User: The target is a WYL domain-containing protein from Brevibacillus laterosporus, possibly just one domain of it.

Target sequence: MDWLINSEQNGKNLVPFVVELTRDGTRQAKSILDLVRVVEERCDGTGWIDTRIPRTEIPFYAELVWNLGMEAMAKEPQELISYVREKIKKMAEHYQ

Starting minibinder: SEREEFLEEVRKIAEYYAEKQRERLREIFKKNGYSEEDFEEALEAFVERQVRAAEEFLSVEEAEKTIENAMRDYVKLYEKALQ

Predicted starting complex, target first:
Amino acid sequence: MDWLINSEQNGKNLVPFVVELTRDGTRQAKSILDLVRVVEERCDGTGWIDTRIPRTEIPFYAELVWNLGMEAMAKEPQELISYVREKIKKMAEHYQ
Amino acid sequence: SEREEFLEEVRKIAEYYAEKQRERLREIFKKNGYSEEDFEEALEAFVERQVRAAEEFLSVEEAEKTIENAMRDYVKLYEKALQ
């Protein structure tokens, strides 16, 4: 079919979204509507996400990762990691 | 099929609530230097996420309430995140 013709318009500005999840993180992510369909689970109950997202939605996904706290570790994209690092910095300053 | 009809109904609901907030979101994205194309892509991604998750809804009524709340929360998130 014609998806080669459509891939240019559908693939613009997509970036990798890669996250490692603890067992608890996997359970929590599966309860989040925006993540449930992209969470993969391992035999030991840990999980991962490896999908592509629009760059413009990095803040949205970064907030989801932030809400999972220490149960999630974002590996990509770097702009998302930087967003989370900035929130950590601001939170640390708040409690100084 | 019933499944295909349900997915199409979810899409229509998502598009309806996205349209209600379209201009507010456009303004937020524009204010923060995003192009019109970036904005349109983000709205399309919102709709596709609701359709992707459609099997999680028990009914059209549940879908409508959940999606309305999701769009409201999405707007609030971008209002805070892009400051």

How does this design sit?

Reply: It binds through its second and third helices in the model. On helix 2, Arg49 forms salt bridges with target Asp34 and Glu57, and Glu55 forms one with target Arg37. On helix 3, Tyr74, Leu77 and Tyr78 cover the area around target Pro59 and Phe60, while Ala81 meets target Tyr83. Every structure here, and every gain, loss or tie, is a computational estimate rather than a measurement.

User: What happens when the binder gets Asp38Tyr and Glu41Thr?

Reply: Asp38 rests against target Thr56, and Glu41 grazes target Lys12, Asn13 and Pro54. The mutant ranks worse than the start and cannot be placed reliably. A bulky ring may crowd that edge, or losing two acids may matter, but the swaps cannot be judged separately.

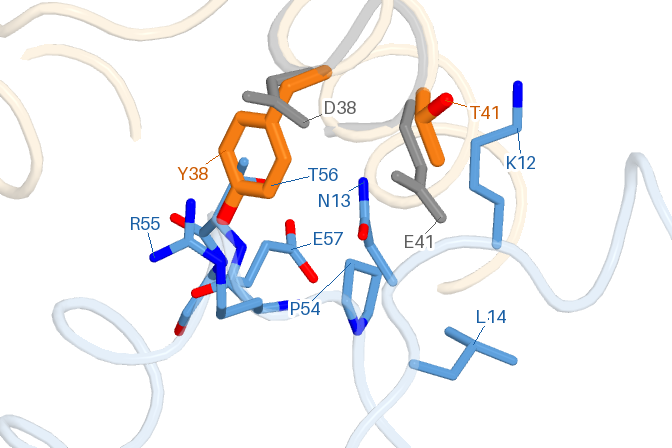
Asp38Tyr and Glu41Thr laid onto the earlier pose near target Lys12, Pro54 and Thr56, with old side chains gray, new ones orange and target residues blue. Only one of the repeated predictions is pictured each time, with dashes for its possible hydrogen bonds; a bond that most other predictions lack is treated as absent in the text.

User: What about Lys76Arg?

Reply: Lys76, on helix 3, has no lasting contact with the target. Predicted affinity is essentially unchanged. Arginine keeps the charge and likewise finds no partner, so the start remains the running best.

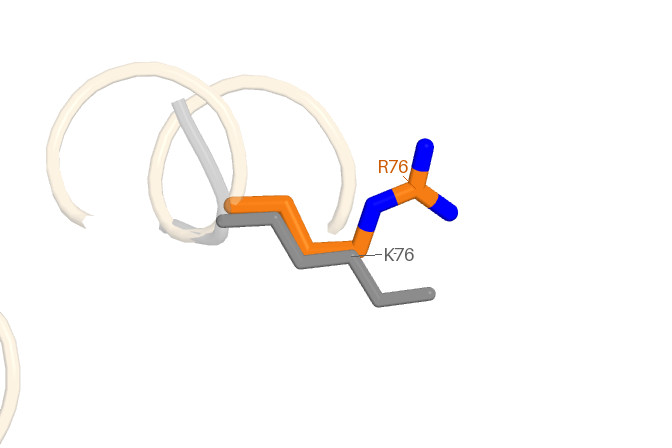
Lys76Arg, with no target residue near enough to draw.

User: And Ala53Trp with Tyr78Trp?

Reply: Ala53 brushes target Leu33 and Arg37. Tyr78 lies against target Pro59 and hydrogen-bonds to the backbone of target Thr56. This mutant ranks about level and is not kept. Trp53 leans on target Arg37, and Trp78 covers target Glu57, Pro59 and Phe60. The binder also moves, gaining contacts along helix 3 and losing some along helix 2, so the effects may cancel.

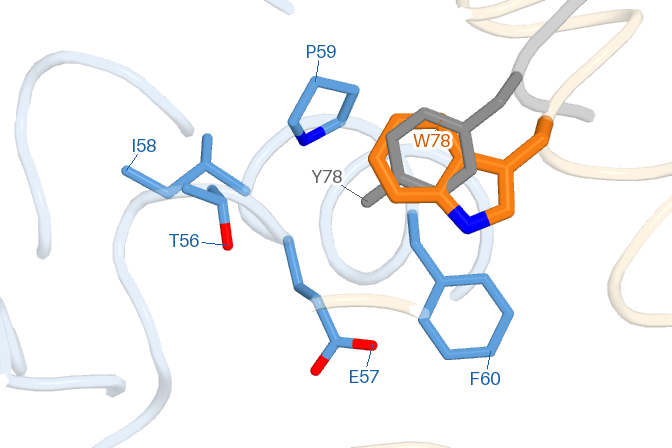
Tyr78Trp beside target Glu57, Pro59 and Phe60.

User: How does Asp73Asn fare?

Reply: Asp73, on helix 3, makes no consistent target contact. The mutant is a far better predicted binder and becomes the running best. Asn73 only skims target Phe60 and Leu64, but elsewhere binder Arg49 and Gln50 gain hydrogen bonds to target Tyr61 and Asp34, respectively. Binder Glu56 also trades target Leu33 for Arg37. Removing a negative charge beside a hydrophobic patch, on a target face with several acids, plausibly lets the binder settle more comfortably.

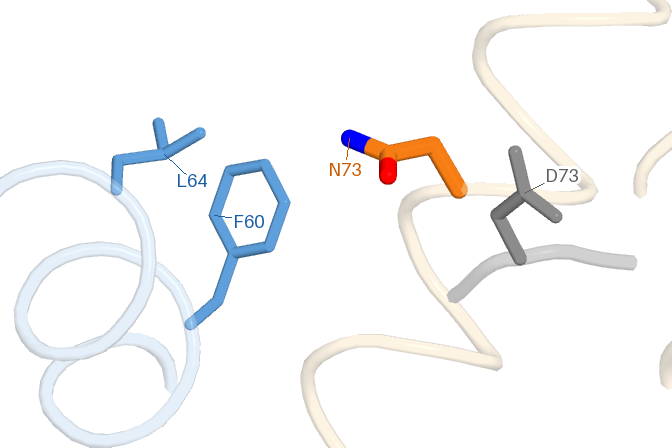
Asp73Asn near target Phe60 and Leu64.

User: What does Thr66Ile do?

Reply: Thr66, on helix 3, sits against target Leu33. The swap is predicted to weaken binding and is dropped. Isoleucine still meets that leucine, but binder Gln50 loses its hydrogen bond and binder Glu56 no longer rests on target Arg37. A larger branched side chain may disturb the local fit, even with a hydrophobic partner.

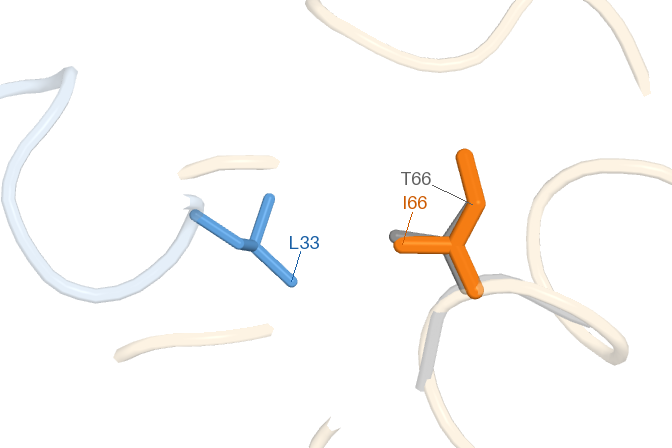
Thr66Ile next to target Leu33.

User: Suppose we take Glu55Asp and Leu58Lys.

Reply: Glu55 forms the salt bridge with target Arg37, while Leu58, in a loop, stays clear of the target. The pair underperforms badly in silico. Asp55 keeps the bridge and Lys58 finds no partner, but the binder repositions and loses the new hydrogen bonds from its Arg49 and Gln50. The shorter acid might pull it out of place, or lysine might unsettle the loop.

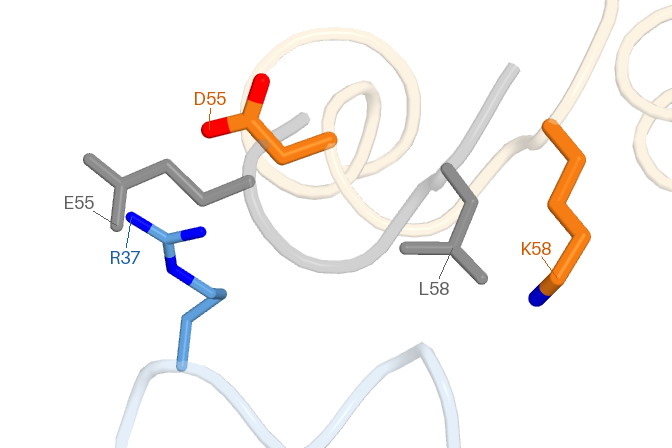
Glu55Asp and Leu58Lys, with target Arg37.

User: What about Glu37Gln plus Ala45Gly?

Reply: Both are on helix 2, where Glu37 has no regular partner and Ala45 lightly touches target Pro54 and Glu57. Predicted affinity falls sharply, and no dependable pose emerges. Glycine tends to destabilize helices, which makes it the likelier culprit, though it is not tested alone.

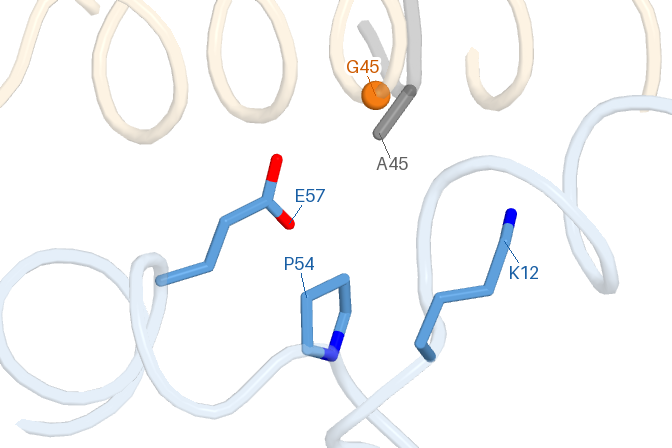
Ala45Gly near target Lys12, Pro54 and Glu57.

User: And Ala42Val with Tyr78Phe?

Reply: Ala42 just reaches target Thr56 and Glu57. Tyr78 hydrogen-bonds to the backbone of target Thr56 and lies over target Pro59 and Phe60. This mutant outperforms the running best in silico and replaces it. Val42 nestles against target Thr56, while Phe78 covers target Glu57, Pro59 and Phe60. The tyrosine's hydrogen bond appears dispensable, and snugger nonpolar contact may explain the gain, whichever swap supplies it.

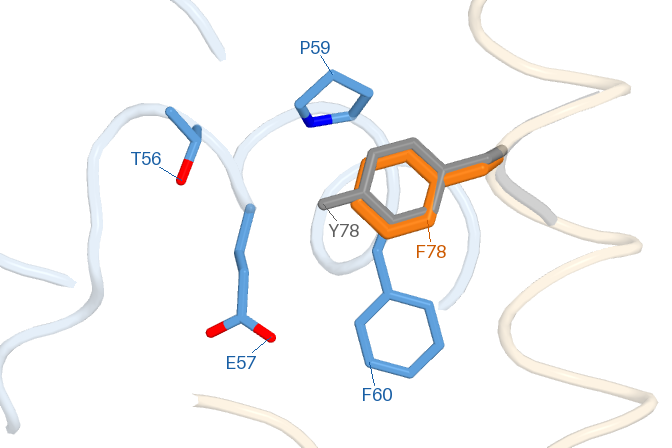
Tyr78Phe among target Thr56, Glu57, Pro59 and Phe60.

User: What comes of Leu77His?

Reply: Leu77 fits against target Phe60, Glu63 and Leu64. The mutant ranks far worse, with no trustworthy placement. A flat, polar imidazole is probably a poor substitute for leucine on this largely hydrophobic patch.

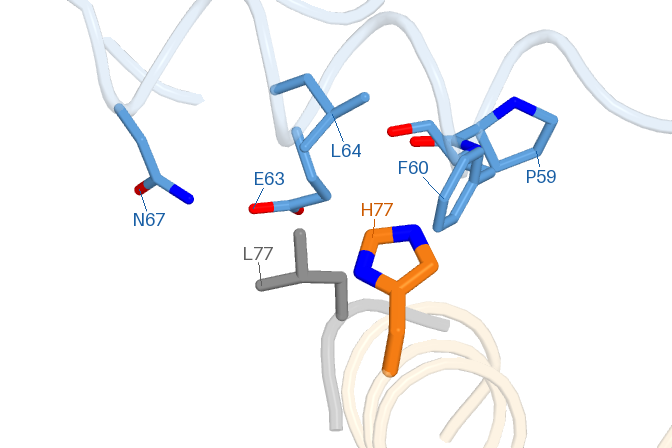
Leu77His facing target Phe60, Glu63 and Leu64.

User: How about Asp38Asn and Ala81Trp?

Reply: Asp38 touches target Thr56, and Ala81 tucks against target Pro59, Glu63 and Tyr83. Together the swaps are predicted to weaken binding greatly, and the model finds no convincing complex. Tryptophan may not fit where a methyl group sat, but this pair cannot rule out a cost from the lost charge.

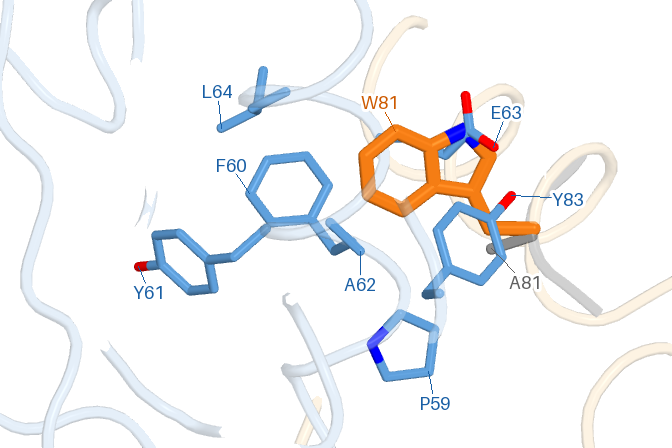
Ala81Trp laid onto the earlier pose, near target Pro59, Glu63 and Tyr83.

User: What if we make Tyr74Lys and Lys80Glu?

Reply: Tyr74 hydrogen-bonds to target Glu57 and rests against both it and target Phe60. Lys80 lies along target Glu63. The result is a far poorer predicted binder whose position is uncertain. Either swap could be responsible: one removes an aromatic ring from the middle of the interface, and the other puts an acid beside an acid.

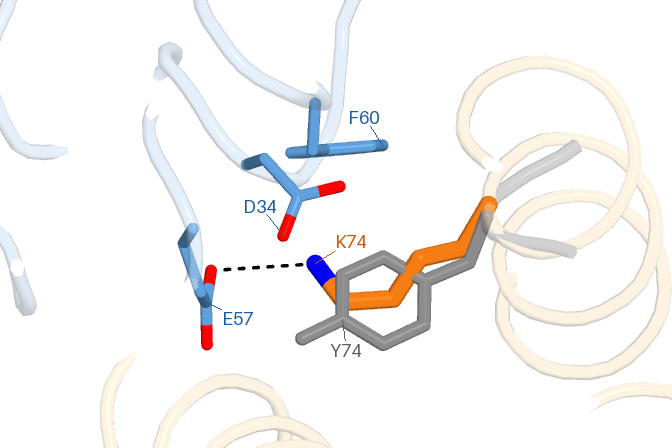
Tyr74Lys near target Asp34, Glu57 and Phe60.

User: And Glu55Arg with Ala70Ile?

Reply: Glu55 pairs with target Arg37, and Ala70 grazes target Leu33 and Asp34. Predicted affinity falls steeply, leaving no reliable pose. Arginine facing arginine should repel, and isoleucine may crowd a tight spot, so both swaps are suspect.

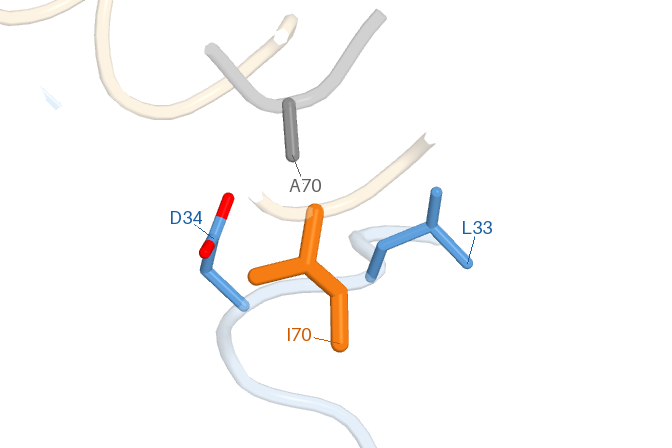
Ala70Ile beside target Leu33 and Asp34.

User: What do Tyr16Lys and Thr66Lys do?

Reply: Tyr16, on helix 1, is not part of the interface, while Thr66 touches target Leu33. The mutant ranks better and becomes the running best. Lys16 stays away from the target and Lys66 only brushes target Leu33, so the contacts do not explain the gain. Added positive charge may suit the acidic target face, or lysine may favor the binder's helices.

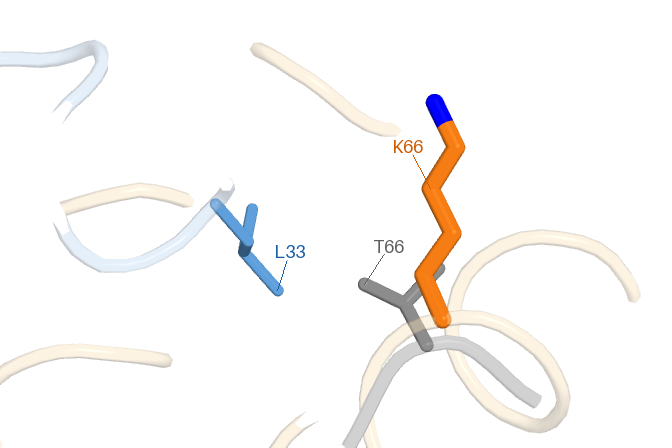
Thr66Lys near target Leu33.

User: How do Glu55Tyr and Leu77Ser fare?

Reply: Glu55 still bridges to target Arg37, and Leu77 spans target Phe60, Glu63 and Leu64. This mutant underperforms by a wide margin in silico. Tyr55 has only a glancing contact with the arginine, and Ser77 keeps target Phe60 and Glu63 but misses Leu64. Losing the salt bridge and losing hydrophobic cover could each contribute.

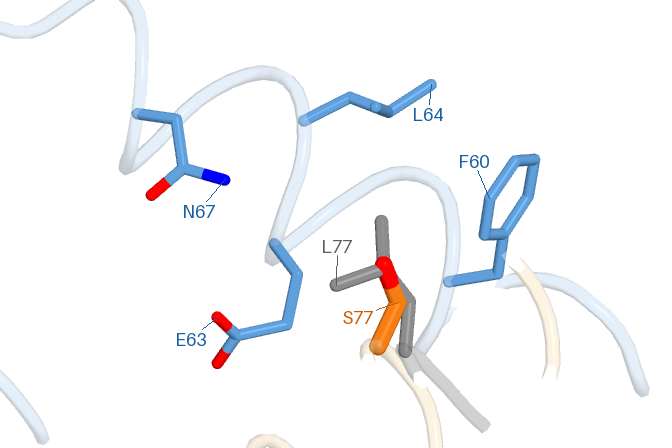
Leu77Ser facing target Phe60, Glu63 and Leu64.

User: What about Ala81Trp by itself?

Reply: In the running best, Ala81 sits against target Pro59 and Tyr83. The swap is predicted to weaken binding severely, and again the binder has no credible placement. Tryptophan probably lacks room here, and it could account for the earlier loss without any help from Asp38Asn.

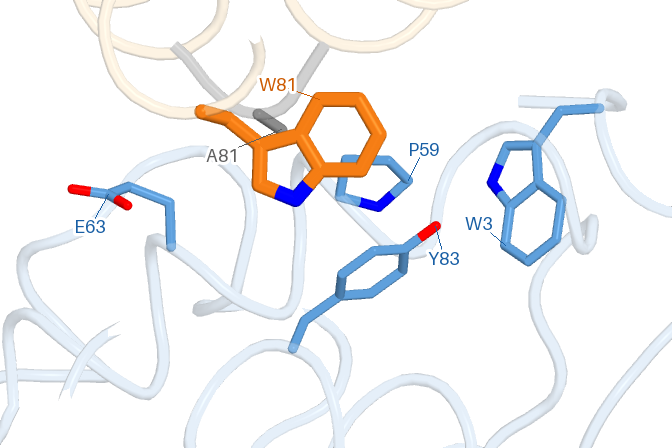
Ala81Trp near target Trp3, Pro59, Glu63 and Tyr83.

User: And Gln50Met?

Reply: Gln50, on helix 2, hydrogen-bonds to target Asp34. The mutant ranks about the same, so the running best stays. Methionine gives up that bond and leans on target Leu33, apparently an even trade. This also cautions against using that one bond to explain earlier outcomes.

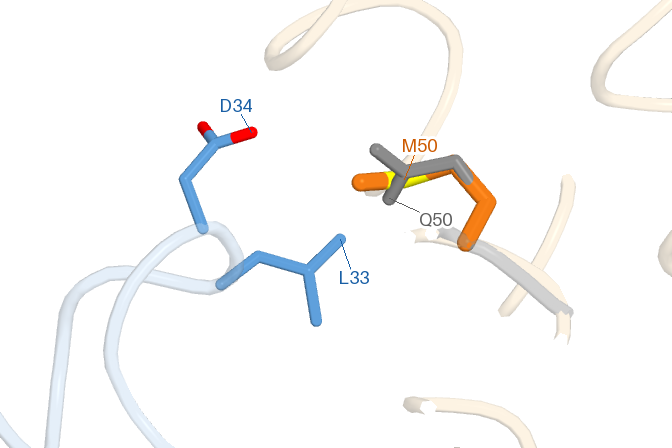
Gln50Met beside target Leu33 and Asp34.

User: What does Phe78Leu do?

Reply: Phe78 covers target Glu57, Pro59 and Phe60. The mutant is a much poorer predicted binder. Leu78 keeps only target Phe60, and binder Tyr74 no longer lies snugly against target Glu57. New contacts from binder Tyr34 and Ala53 do not compensate. Tyrosine, tryptophan and phenylalanine all reach target Pro59, suggesting that this position needs a broad aromatic face.

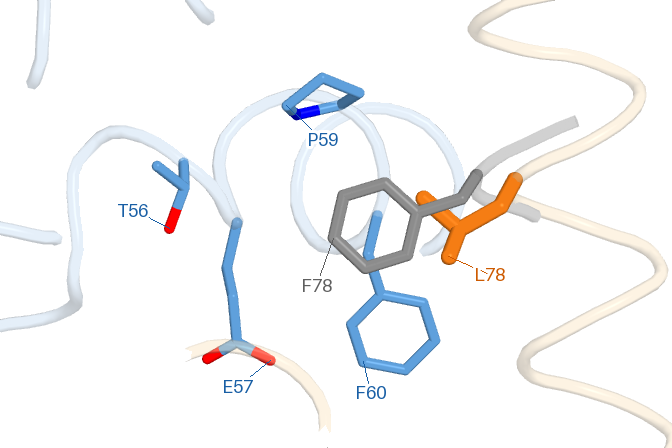
Phe78Leu among target Thr56, Glu57, Pro59 and Phe60.

User: Which design is best overall?

Reply: The one carrying Tyr16Lys, Ala42Val, Thr66Lys, Asp73Asn and Tyr78Phe. It ranks far better than the start, and its interface is predicted with confidence.

Final sequence: SEREEFLEEVRKIAEKYAEKQRERLREIFKKNGYSEEDFEEVLEAFVERQVRAAEEFLSVEEAEKKIENAMRNYVKLFEKALQ

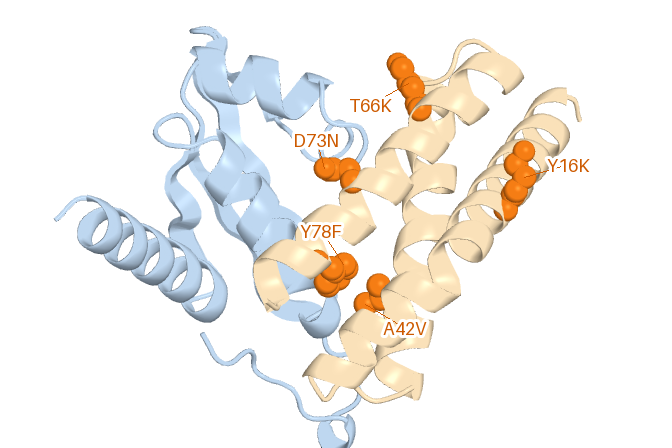
The final complex, with the target pale blue, the binder pale orange and side chains that differ from the start as orange spheres.

User: So what does this target want from a binder?

Reply: The predictions favor close hydrophobic cover of target Pro59, Phe60 and Leu64. On binder helix 3, that means leucine at 77, an aromatic ring at 78, small alanine at 81 and neutral asparagine rather than aspartate at 73. Single swaps support each of these. Paired swaps suggest, less firmly, keeping binder Tyr74 against target Glu57 and Phe60, and binder Lys80 beside target Glu63.

On helix 2, the best model has Arg49 bridging target Asp34 and Glu57, Glu55 and Glu56 pairing with target Arg37, and Val42 against target Thr56. Binder position 50 accepts glutamine or methionine, and 76 accepts lysine or arginine.

The predictions disfavor tryptophan at binder position 81, histidine at 77, leucine at 78 and isoleucine at 66. Glycine at 45, replacing Glu55 and setting like charges face to face also look risky, though those appear only alongside other swaps.